Q: A lone tryptophan sits in the largely helical site on this target, a DNA-binding protein or one domain of it. What suits a minibinder there?

Target: MNKKPTYEQLMTLIAEAAIDFQQAEILRNSLKRELSAMYATYFQAHGRPGNGERTRFDFEDPAYRGVVEFTQGAYSRWFDQRALTTRLKRKLRNLVERLERAQ

Starting binder: PPTPEEDEEELEEVLPELMEALRVFMAAILAQDEEGDDDEAAPAQTLSALMEFMKPVVRFLAIQRRRAAR

A: Every structure and binding effect here is a model's prediction, with no assay behind it. Each mutant is built on and compared with the incumbent, the best design so far. Residues belong to the two-helix binder unless marked as the target's.

Q: In helix 1, L18 rests on target M11, and L22 on target I14 and V96. What does L18Q+L22K do?

A: This mutant is expected to be a far weaker binder, with no reliable placement on the target. Polar side chains probably suit this hydrophobic patch poorly, though neither edit can be singled out.

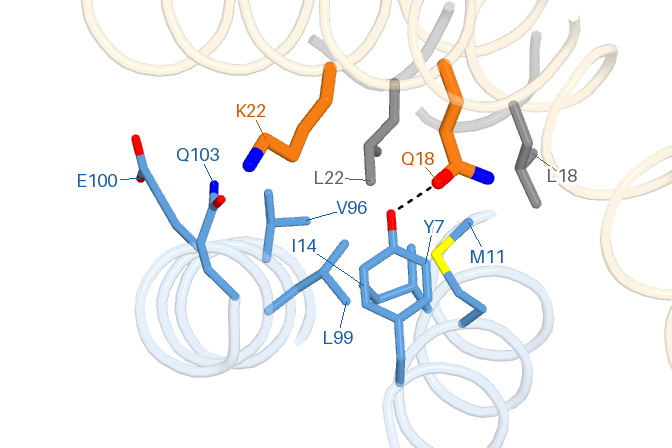
L18Q+L22K near target M11, I14 and V96, with old side chains gray, new ones orange and target residues blue. In every panel, a dashed line is a polar contact in that particular model; some don't hold up in repeat predictions, and the text doesn't count them.

Q: In helix 2, F53 meets target A18 and L61 meets target A15. What about F53V+L61Y?

A: A far weaker binder is expected, again without a dependable pose. Lost aromatic packing or crowding by tyrosine could be responsible.

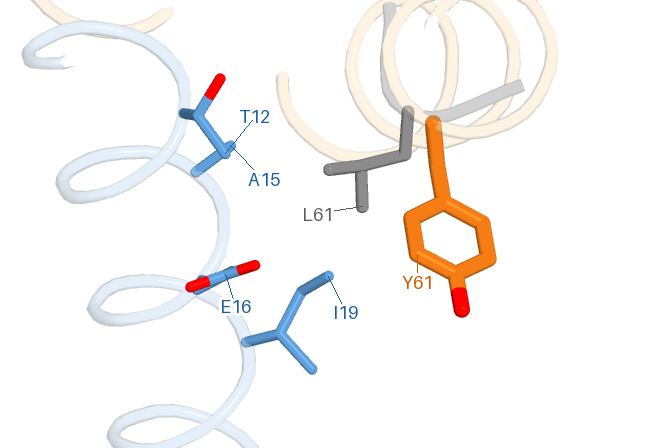
L61Y overlaid on the earlier pose, near target T12, A15, E16 and I19.

Q: Loop residue D37 has no steady partner, while L50 in helix 2 touches target Q22. And D37E+L50F?

A: It is expected to be a far stronger binder and becomes the incumbent. F50 spans target A18, I19 and Q22, while E37 grazes target R28, W78 and R82. F25 and Q32 gain contacts too. The ring plausibly covers more nonpolar surface, but the edits share the credit.

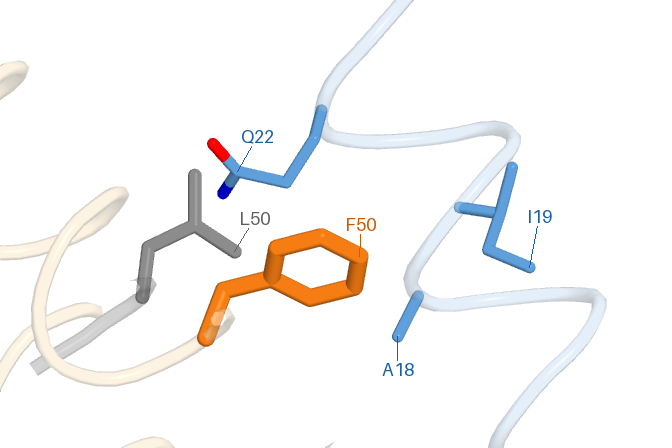
L50F beside target A18, I19 and Q22.

Q: I29 in helix 1 lies against target F21 and K89; V57 in helix 2 brushes target A15. How does I29V+V57D fare?

A: It is expected to be a far weaker binder, and its placement is uncertain. Burying a charge may be costly, as may shortening I29.

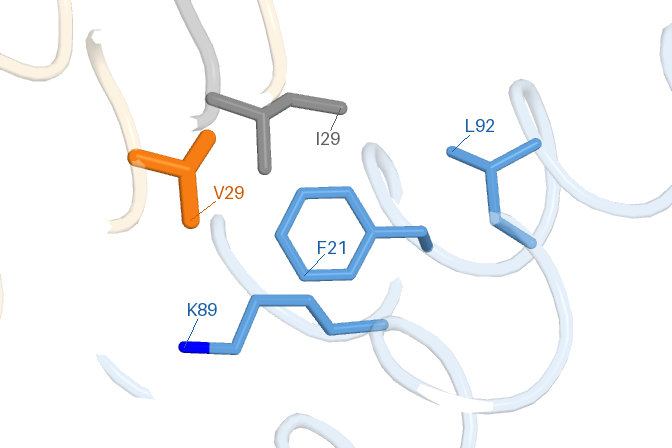
I29V beside target F21, K89 and L92.

Q: M19 in helix 1 leans on target L99. What follows from M19A?

A: Expected binding is about unchanged, so the incumbent stays. Alanine makes no steady contact, suggesting that the methionine's packing is dispensable.

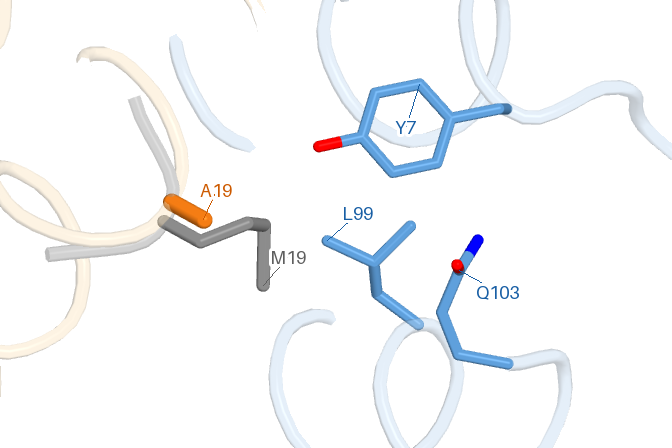
M19A near target Y7, L99 and Q103.

Q: L22 touches target V96, and F50 covers target A18, I19 and Q22. What of L22M+F50T?

A: The mutant is expected to be a weaker binder. M22 adds target I14, but T50 keeps only target Q22, and F25 and Q32 lose their recent gains. That fits a need for bulk at position 50 without isolating it.

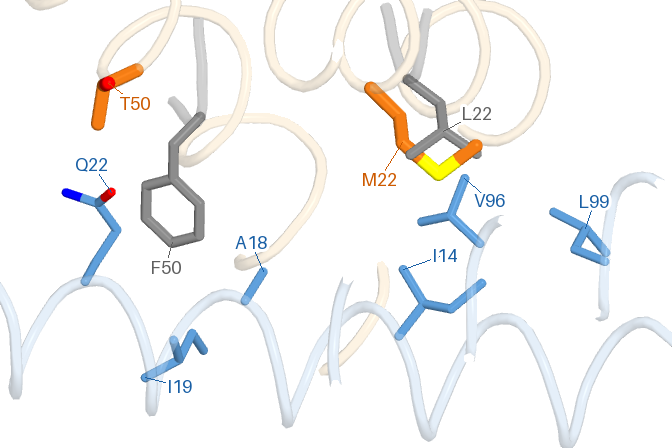
L22M+F50T with target I14, A18, I19, Q22 and V96.

Q: In helix 2, F60 contacts target Y7, E8 and M11, while L61 skims target T12. And F60W+L61V?

A: A comparable binder is expected, and neither edit is kept. W60 retains target E8 and M11, while V61 has no steady partner, so L61 seems to contribute little.

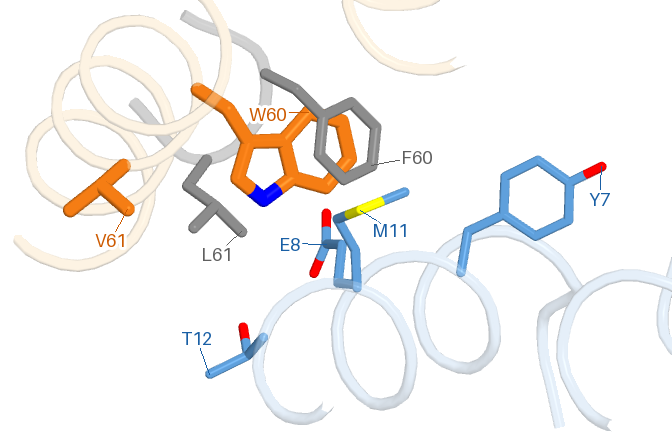
F60W+L61V near target Y7, E8, M11 and T12.

Q: Back at M19, against target L99, what does M19K do?

A: This one is expected to be a stronger binder and is carried forward. K19 only brushes target Y7 and Q103, which does not explain the gain. Since alanine made no difference, lysine itself may help, perhaps by suiting an exposed edge.

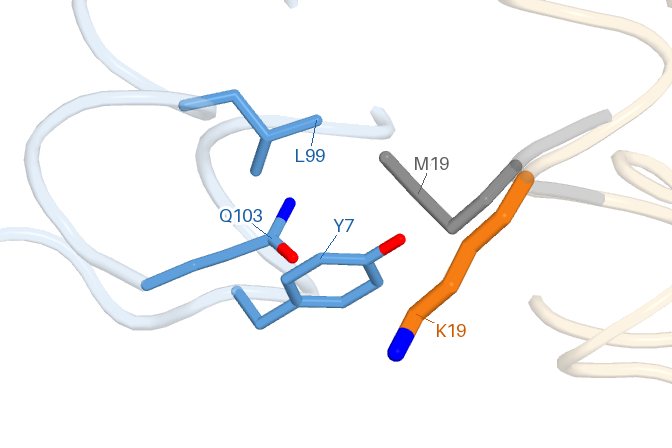
M19K near target Y7, L99 and Q103.

Q: L18 sits on target M11, and P43 in helix 2 grazes target E25 and N29. What about L18M+P43Q?

A: A stronger binder is expected, and both edits join the incumbent. M18 keeps target M11, Q43 hydrogen-bonds to target N29, and L22 and F25 reach target I14 and F21, respectively. The new bond or methionine's flexible fit could account for it.

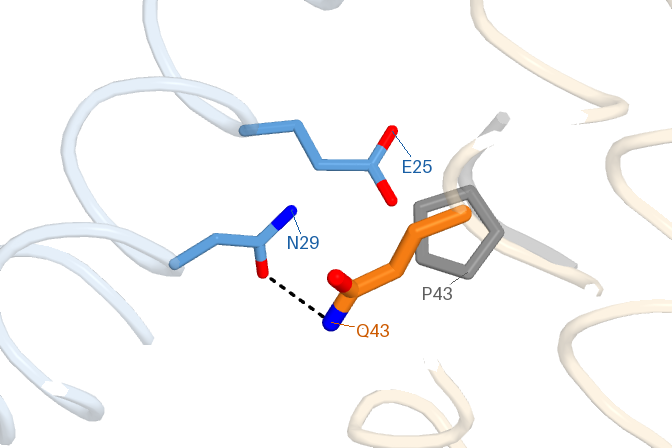
P43Q beside target E25 and N29.

Q: Q32 in helix 1 hydrogen-bonds to target E25; F60 now meets target E8, M11 and T12. How does Q32A+F60L compare?

A: It is expected to bind about equally and is set aside. A32 loses the bond and L60 keeps only target E8. New packing by L11 and L15 may compensate.

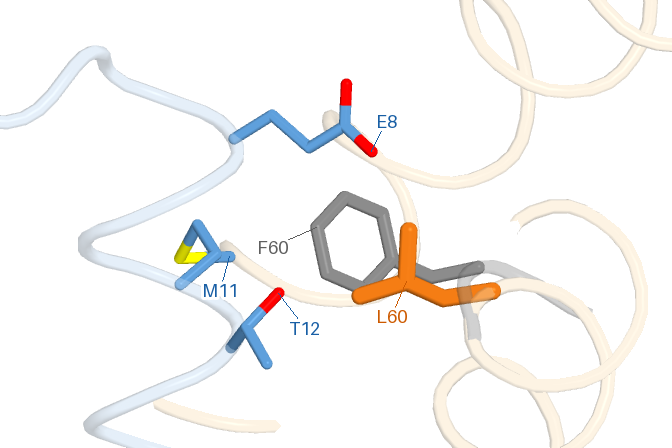
F60L beside target E8, M11 and T12.

Q: T46 in helix 2 lightly touches target Q22 and E25. And T46V?

A: No real change in binding is expected, and T46 stays. Valine merely skims target F21, Q22 and E25, probably too lightly for its hydrophobicity to matter.

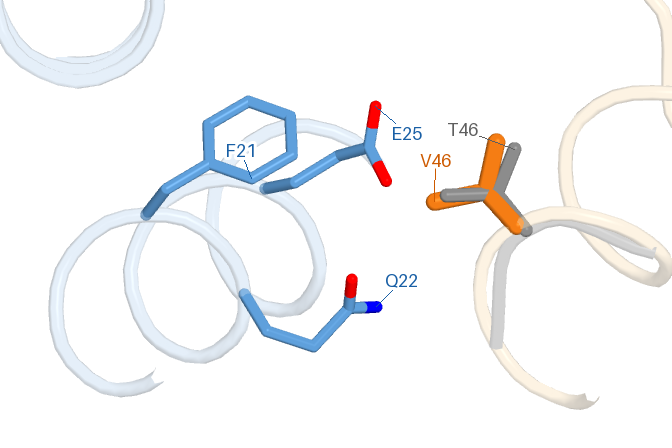
T46V near target F21, Q22 and E25.

Q: Q64, late in helix 2, just reaches target E8. What does Q64Y bring?

A: An equivalent binder is expected, leaving the incumbent in place. Tyrosine grazes target Q9 and T12, apparently finding no pocket to fill.

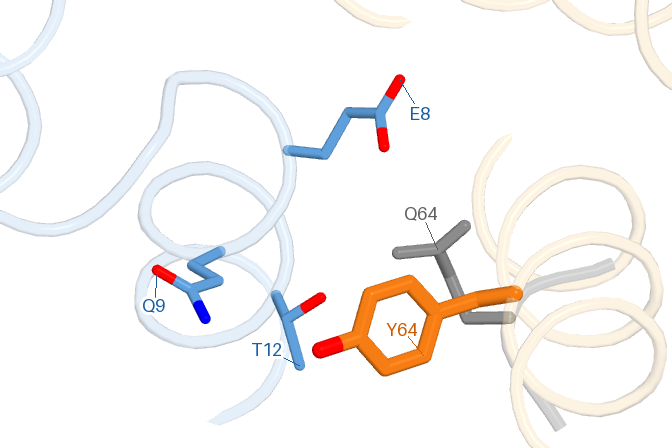
Q64Y near target E8, Q9 and T12.

Q: E37 lies against target R28 and forms a salt bridge with target R82; R67 in helix 2 pairs with target E8. What about E37L+R67H?

A: Expected binding holds level, and neither edit is adopted. Both bridges go, but L37 still meets target R28 and D38 gains packing against target K32, possibly offsetting the loss.

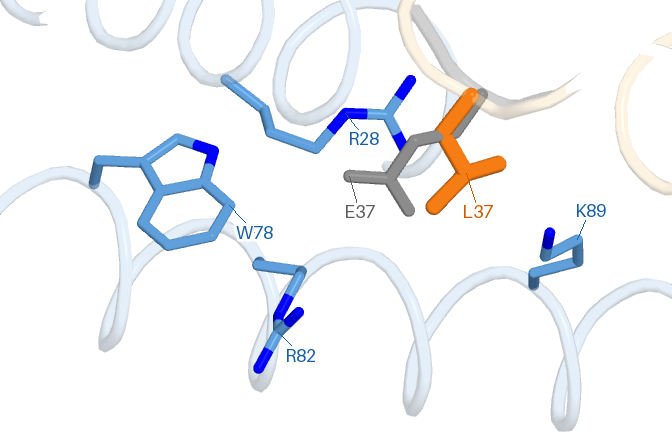
E37L among target R28, W78, R82 and K89.

Q: D33 in helix 1 bridges to target K89 and R93, as E37 does to target R82. And D33A+E37M?

A: This is expected to be a similar binder, so the incumbent remains. A33 loses contact, M37 makes a backbone hydrogen bond with target R28, and D38 pairs with that same arginine. These charge pairs appear replaceable.

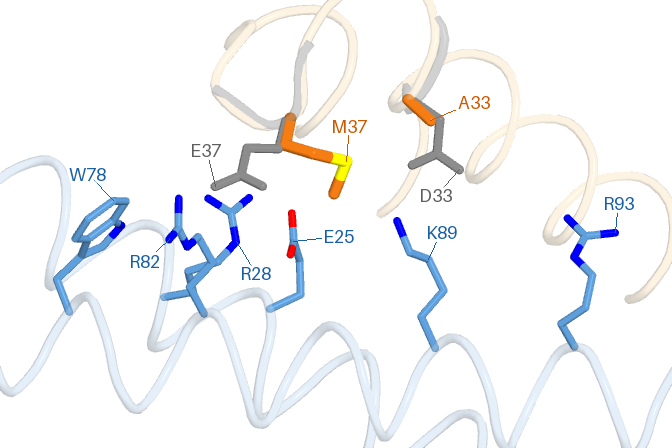
D33A+E37M near target R28, R82, K89 and R93.

Q: F50 covers target A18, I19 and Q22. What happens with F50Y?

A: Binding is expected to stay much the same, and F50 is retained. Tyrosine keeps target I19 and Q22, suggesting that either ring serves.

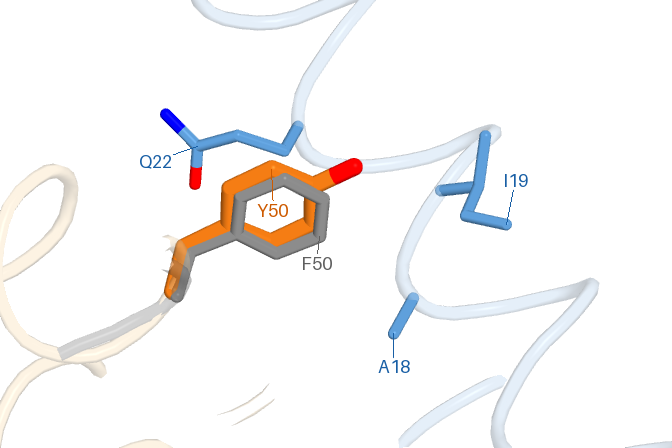
F50Y beside target A18, I19 and Q22.

Q: F25 in helix 1 rests on target A18 and F21, sharing the alanine with F50. What of F25G+F50Y?

A: It is expected to be a far weaker binder. The pose shifts, G25 has no steady contact, and Y50 makes a backbone hydrogen bond with target Q22. Since F50Y alone is neutral, F25G is the likely cause: glycine removes a ring and can destabilize a helix.

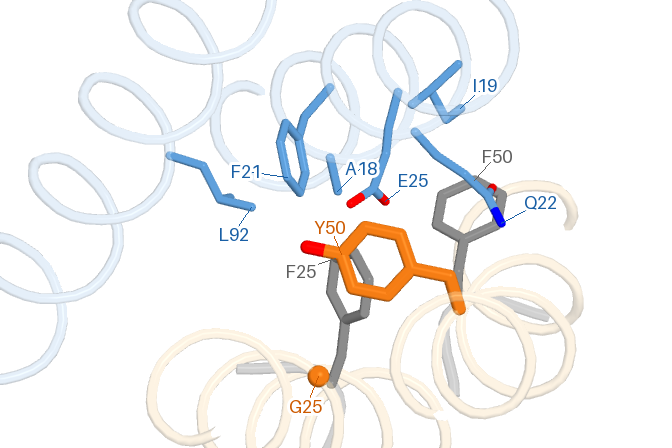
F25G+F50Y with target A18, I19, F21 and Q22.

Q: M18 touches target M11, and E37 engages target R28 and R82. How does M18L+E37Y fare?

A: A weaker binder is expected. L18 keeps target M11, but Y37 only skims its neighbors, and L22 and F25 lose target I14 and F21. Other replacements of E37 are tolerated, hinting that M18 matters, though tyrosine could also be at fault.

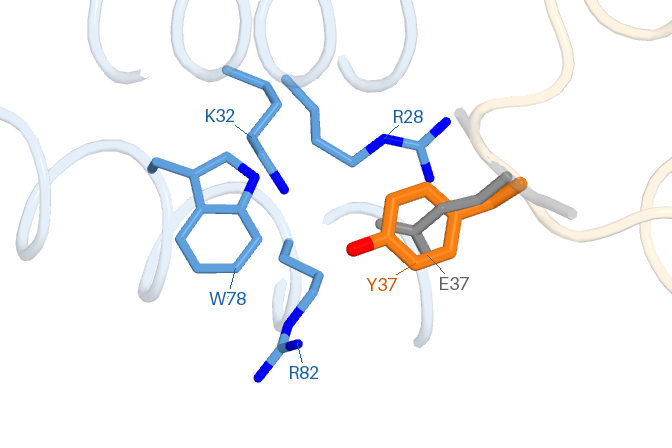
E37Y among target R28, K32, W78 and R82.

Q: Which design ranks highest overall?

A: The one carrying L18M+M19K+D37E+P43Q+L50F, which is expected to be a far stronger binder than the start.

Its sequence: PPTPEEDEEELEEVLPEMKEALRVFMAAILAQDEEGEDDEAAQAQTLSAFMEFMKPVVRFLAIQRRRAAR

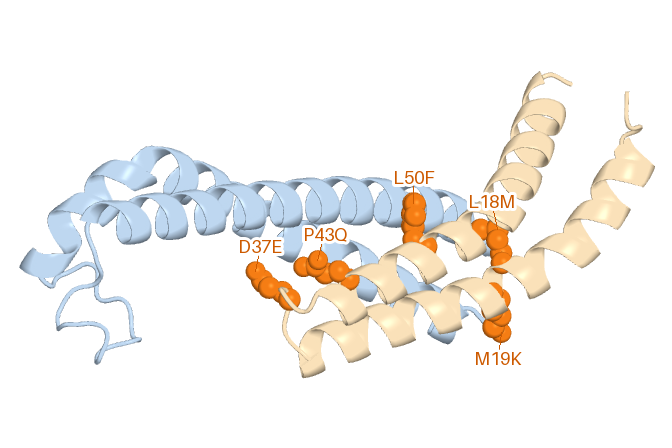
The final complex, with the target pale blue, the binder pale orange and side chains that differ from the start as orange spheres.

Q: What does this target want from a binder?

A: The predictions favor a continuous hydrophobic face across both helices. At its center are F25, over target A18 and F21, and an aromatic ring at position 50, over target I19 and Q22. M18, L22, M26 and I29 extend the face along helix 1, while F53, M54 and V57 cover target A15, A18 and I19.

Around that core, the predictions favor lysine at 19 and, with less direct support, glutamine at 43 bonding to target N29. Acidic residues at 33, 37 and 38 complement the target's basic patch, although the salt bridges from 33 and 37 seem expendable. Positions 32, 46, 60, 64 and 67 tolerate the replacements tried.

The changes to avoid, judging mostly from paired edits, are polar or charged side chains at 18, 22 and 57, and small ones in place of the rings at 25, 50 and 53.